The target is oxidized purine nucleoside triphosphate hydrolase.

Target sequence: MVANKLLTLVFVRKQFEILLGYKKRGFGMGKWNGFGGKVEKGETIVEAAVRELEEESGLIVSPDSLSNAALLKFEFVGNPQILEVHVFTTTEVTGEPIETSEMRPKWYNIDSIPFDKMWVDDKLWFPLLLSDKKFTGYFLFEGMDTILKQDFKEVAEI

Starting minibinder: DDDDDDDDSFLSDRTQRRFQRMFRSYSMSQLLALLRILKKQNENSPSESYAQLIKLVLREIKRRQQ

All the structures and binding effects described here come from computer predictions, and none from measurements at the bench.

What does L34A do in the binder's second helix? It is predicted to bind far more weakly than the starting design, which remains the incumbent, the best design so far. Leucine rests against the target's P127, and with alanine the binder can no longer be placed reliably. The methyl group is probably too short to fill this nonpolar spot.

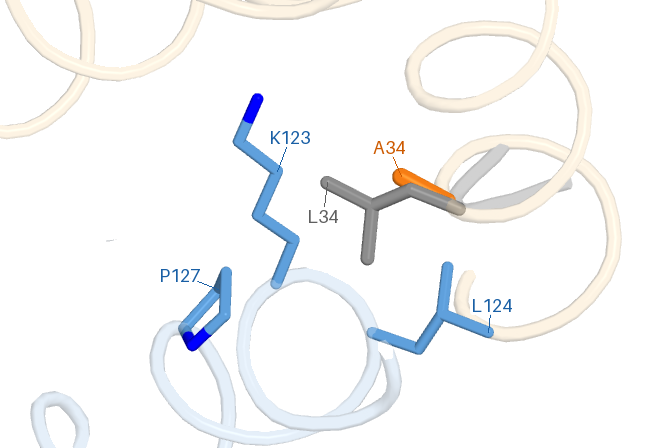
L34A laid onto the earlier design's pose near target K123, L124 and P127, with the old side chain gray, the new one orange and target residues blue. Here and below, any dashes link polar atoms that lie close in one sampled model; the text counts only contacts that most of the models share.

How does R21E, a charge reversal in the first helix, fare? The modelled interaction gets much weaker. Arginine lies against the target's D111 and forms a salt bridge with it, whereas the glutamate version has no trustworthy docked position. Two negative charges facing each other would plausibly account for that.

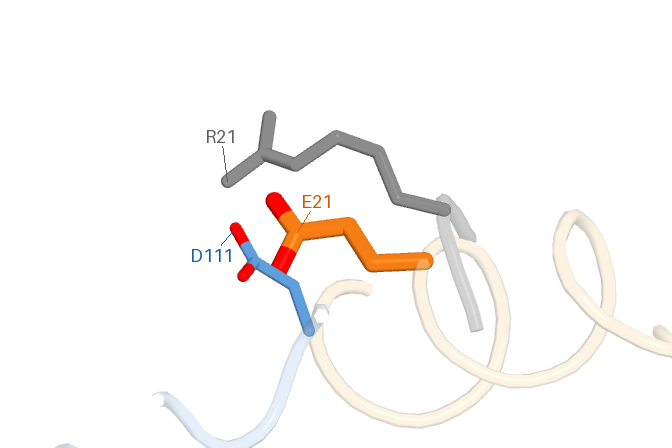
R21E shown with target D111.

What about Y50H, which exchanges aromatic rings in the third helix? It is a much poorer predicted binder. Tyrosine touches the target's K133 and E154 and hydrogen bonds to E154. Histidine keeps the E154 interactions but loses K133, and the salt bridge from binder K40 to target D151 also disappears. The larger ring may be needed to span both neighbors.

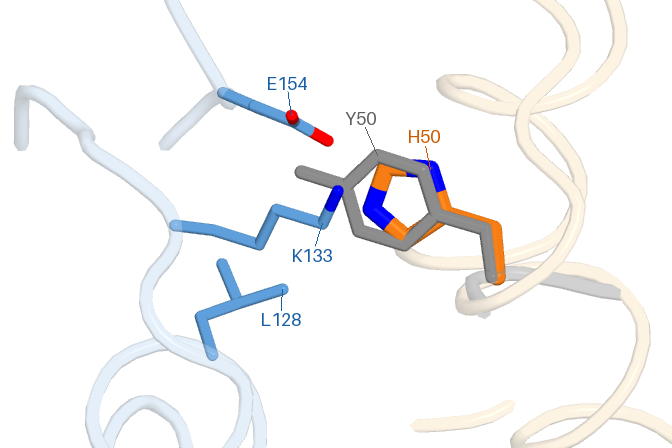
Y50H beside target L128, K133 and E154.

What happens with F23Q in the first helix? This design underperforms badly in silico. Phenylalanine sits against the target's P127, while glutamine finds no lasting partner. The binder shifts, and its R14 and R18 lose interactions with target F16, N109 and D111. Aromatic faces pair well with proline rings, so this contact likely helps hold the whole helix in place.

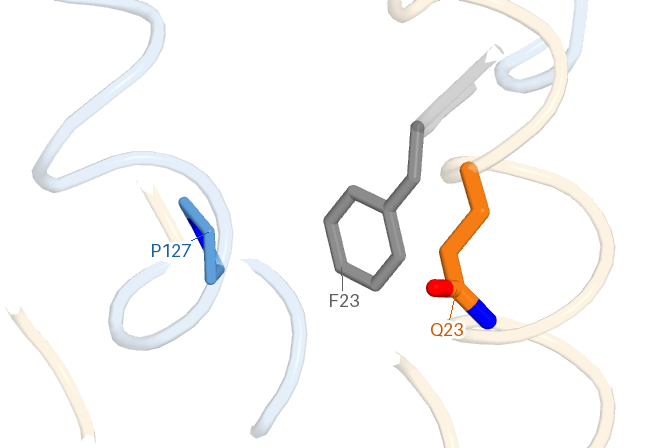
F23Q shown with target P127.

How does the second helix respond to Q41E? Predicted binding is far weaker. Glutamine touches the target's K153 and E154 and hydrogen bonds to the backbone of F152 and E154. Glutamate retains only the K153 contact. It cannot donate a hydrogen bond, and it brings negative charge close to E154, which may be the larger problem.

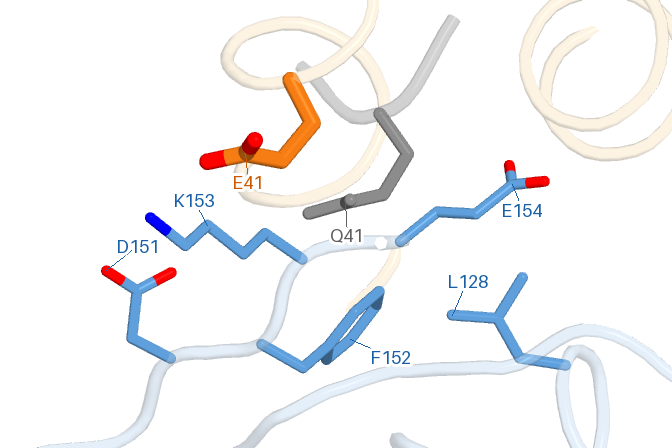
Q41E beside target L128 and D151 through E154.

What comes of Y26F, in the loop after the first helix? The modelled interaction weakens sharply. Phenylalanine still meets the target's F115 and K123, but it lacks the hydroxyl that hydrogen bonds to the K123 backbone. The neighboring binder residue, S25, loses its bond to K123 too. That hydroxyl appears to pin the loop to the target.

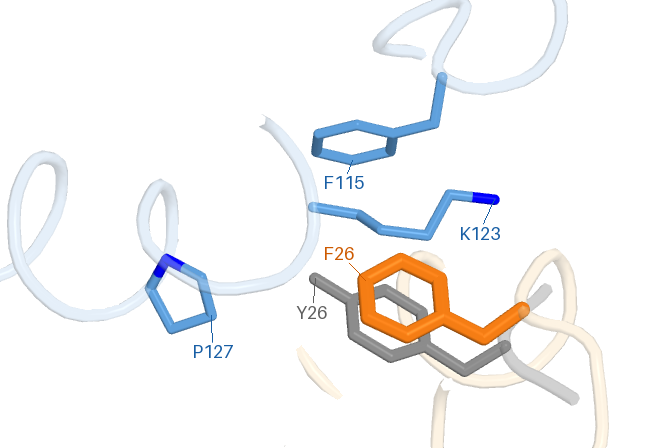
Y26F among target F115, K123 and P127.

Does I37L, a swap between isomers in the second helix, change anything? It is a poorer predicted binder. Isoleucine touches the target's L124 and F152, while leucine keeps F152 and trades L124 for L128. Farther along, binder Q41 and S45 lose contacts with target E154. Both side chains are hydrophobic, so the difference presumably lies in how their branching fits.

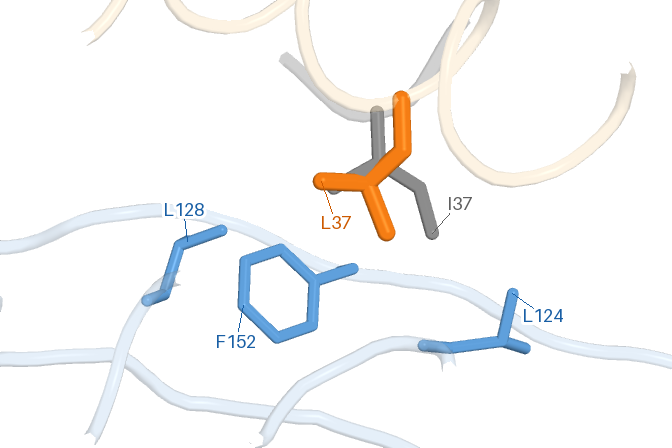
I37L beside target L124, L128 and F152.

How does Y50Q compare? It is predicted to bind much more weakly. Glutamine preserves the hydrogen bond to target E154 but gives up tyrosine's close fit against K133 and E154. Binder F19 and L34 also come away from target P127. Both replacements at position 50 keep a bond to E154, which suggests that tyrosine's broad ring supplies something the bond alone cannot.

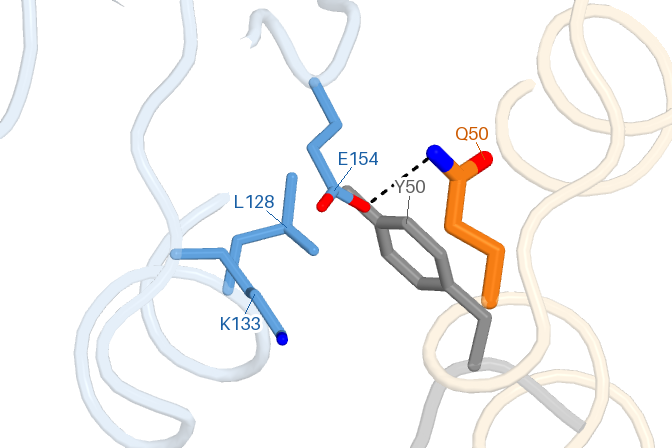
Y50Q beside target L128, K133 and E154.

What is the effect of S49N in the third helix? It underperforms by a wide margin in silico. Serine hydrogen bonds to the target's K133, whereas asparagine merely touches it. Binder S47 loses its own bond to that lysine, and S45 its bond to target E154. The bulkier amide seems to upset a polar network that suits a small hydroxyl.

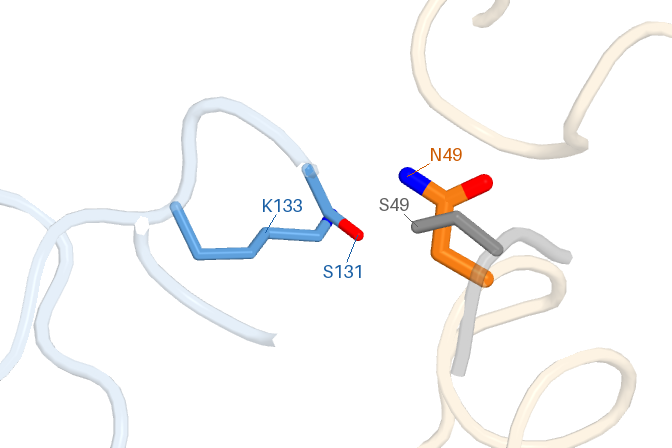
S49N near target S131 and K133.

Where does F19R, in the first helix, leave the design? The modelled interaction becomes far weaker. Phenylalanine lies on the target's P127 and L130, and with arginine no dependable binding arrangement emerges. A charged side chain is probably a poor match for this hydrophobic patch, where burial would cost it favorable contact with water.

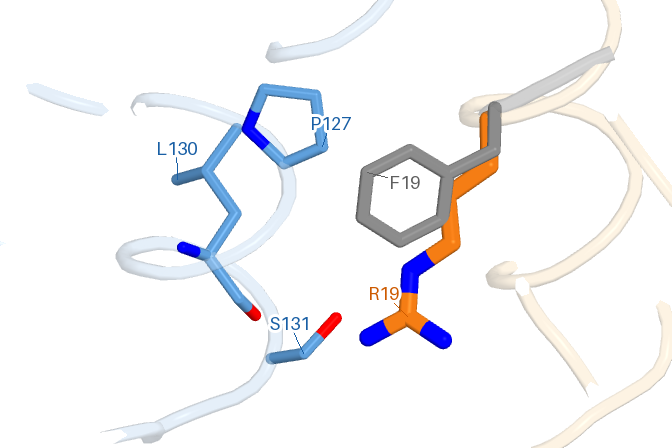
F19R laid onto the earlier design's pose, near target P127, L130 and S131.

What does Y26D do to the loop? It yields a far poorer predicted binder, whose position on the target is uncertain. Aspartate has neither the ring that meets target F115 and K123 nor a donor for the K123 backbone, and the lysine's opposite charge evidently does not compensate. Together with Y26F, this suggests a specific need for tyrosine.

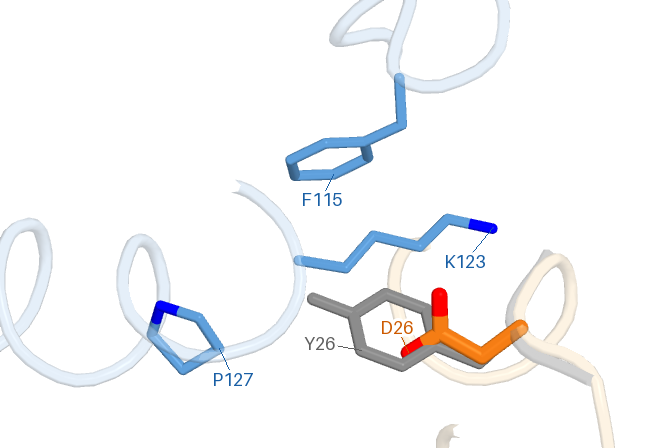
Y26D laid onto the earlier design's pose, near target F115, K123 and P127.

How does R18A, in the first helix, turn out? It is predicted to bind more tightly and becomes the incumbent, so the next designs carry it. Arginine touches the target's F16, I110 and D111, with a hydrogen bond to N109 and a salt bridge to D111. Alanine keeps only simple contact with I110 and D111. These losses do not explain the gain, though alanine favors helices and avoids the cost of immobilizing a long, flexible side chain.

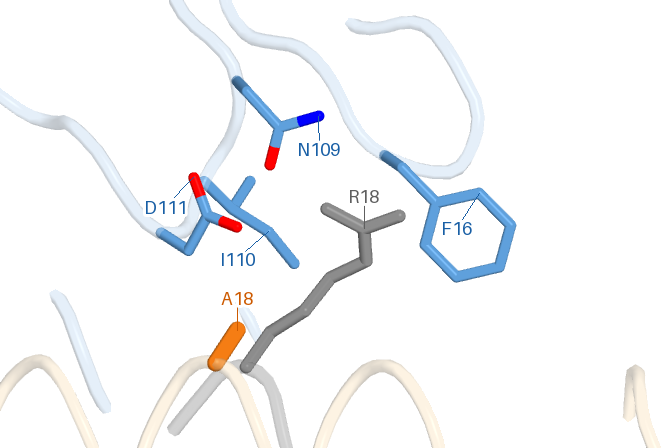
R18A beside target F16, N109, I110 and D111.

What happens when L34Q is added? The design falls far behind the new incumbent in silico. Leucine now touches the target's L124 as well as P127. Glutamine stays against P127 and forms hydrogen bonds to the backbone of K123 and L124, to no net benefit. Taken with L34A, this implies that the site wants both bulk and nonpolar character.

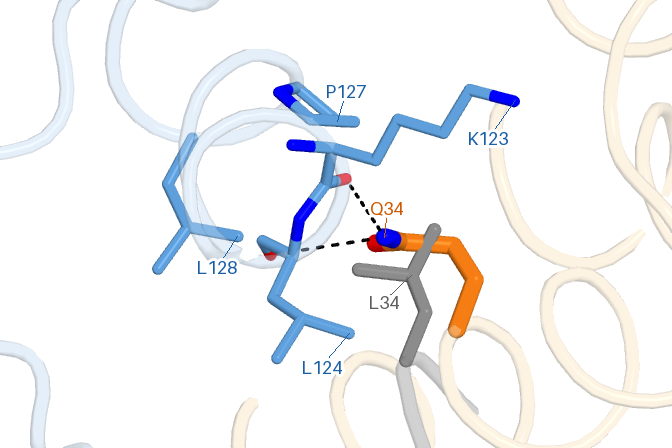
L34Q among target K123, L124, P127 and L128.

What about L53F in the third helix? Predicted binding is much weaker. Leucine only grazes the target's P127 and S131, while phenylalanine makes firm contact with P127. However, binder L34 loses P127, binder L11 loses target S131, and binder A18 loses target D111. The larger ring may crowd its neighbors out of position.

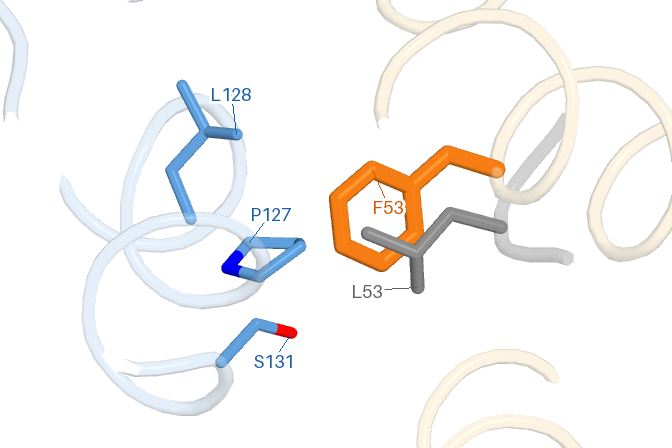
L53F near target P127, L128 and S131.

How does S45K, in the loop after the second helix, perform? The modelled interaction is about the same, and the incumbent stays. Serine touches the target's E154, and lysine makes a salt bridge with it, while binder Q41 loses some contact with that glutamate. The ion pair may be worth little here because water competes for both charges.

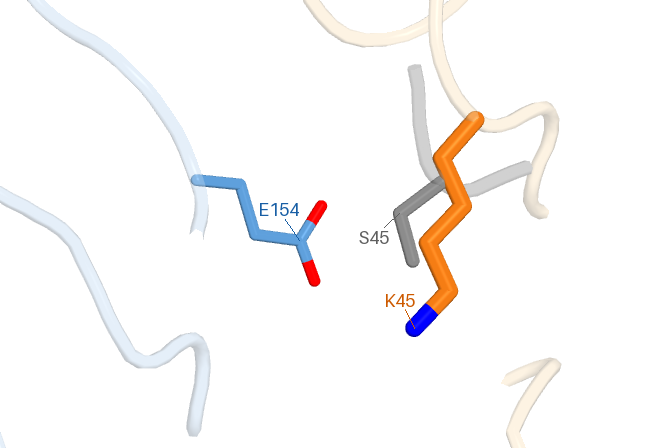
S45K shown with target E154.

What follows from R14E in the first helix? It is a poorer predicted binder. Arginine and glutamate both touch the target's F16, so the local contacts offer little explanation, although binder L11 loses target S131. One possibility is that a positive side chain suits the aromatic ring better than a negative one.

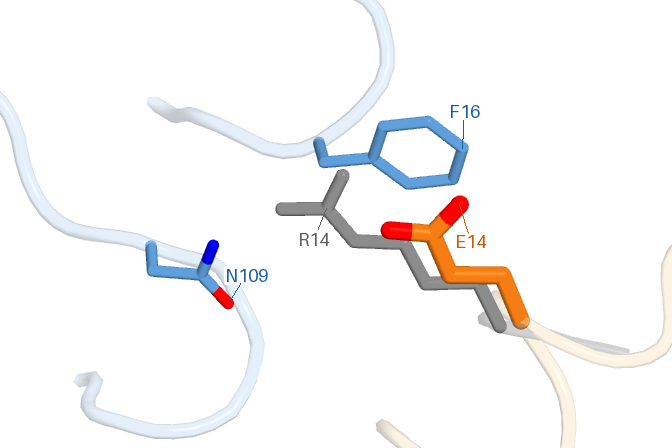
R14E near target F16 and N109.

How does I37D fare in the second helix? It is predicted to bind far more weakly. In the incumbent, isoleucine touches the target's L128 and F152. Aspartate keeps only F152, and binder L34 loses target P127. The setback is larger than with leucine, probably because a charge in this hydrophobic spot costs more than a change of shape.

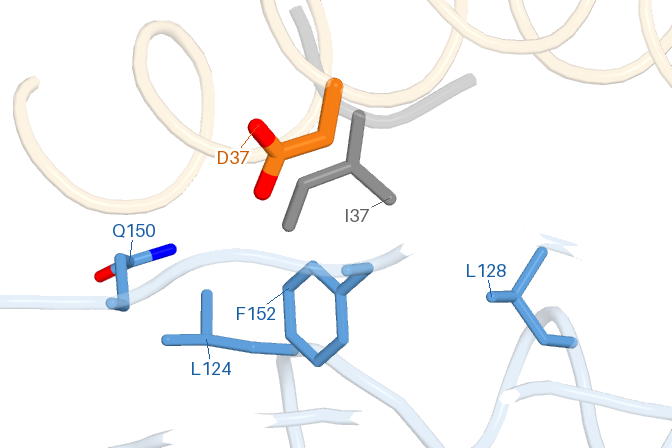
I37D among target L124, L128, Q150 and F152.

What does Q41L do in the same helix? It outperforms the incumbent in silico and takes its place. Glutamine touches the target's L128, K153 and E154 and hydrogen bonds to the E154 backbone. Leucine gives up E154 but fits against L128, F152 and K153, while binder I37 gains target Q150. Given the Q41E result, the site seems to tolerate a neutral amide, reject an acid and prefer a hydrophobic side chain.

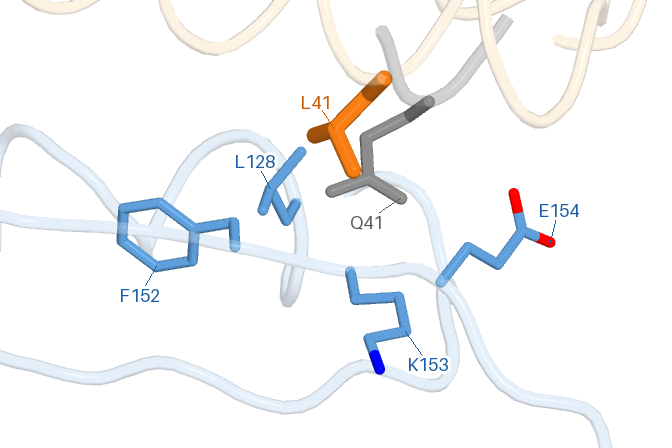
Q41L beside target L128, F152, K153 and E154.

The best design overall is R18A+Q41L, which is predicted to bind more tightly than the starting minibinder and has a confidently modelled interface.

Final sequence: DDDDDDDDSFLSDRTQRAFQRMFRSYSMSQLLALLRILKKLNENSPSESYAQLIKLVLREIKRRQQ

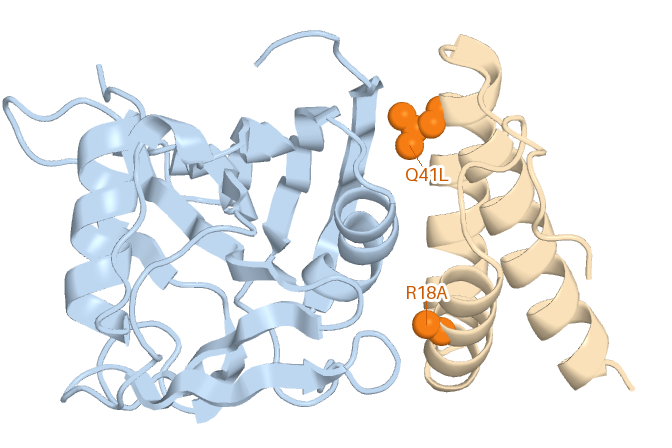
The whole final complex, with the target pale blue, the binder pale orange and the side chains changed by R18A+Q41L as orange spheres.

For this target, the predictions favor a well-fitted hydrophobic center. Binder F19, F23 and L34 surround the target's P127, and binder I37 and L41 extend the nonpolar surface across target L124, L128 and F152. That means aromatic rings at 19 and 23, leucine at 34 and 41, and isoleucine at 37. Leucine also does better than phenylalanine at 53.

Around that center, the predictions favor particular polar partners: binder R21 for target D111, the hydroxyl of binder Y26 for the target's K123 backbone, a small serine at 49 for target K133, and tyrosine at 50 to span target K133 and E154. Alanine is preferred to arginine at 18, while position 45 accepts serine or lysine.

The changes to avoid, by these predictions, are acids at binder positions 14, 21, 26, 37 and 41, and shrinking, crowding or adding polarity to the group around target P127. An extra hydrogen bond or salt bridge is no guarantee of progress, since both mutations that strengthen the modelled interaction give up polar contacts.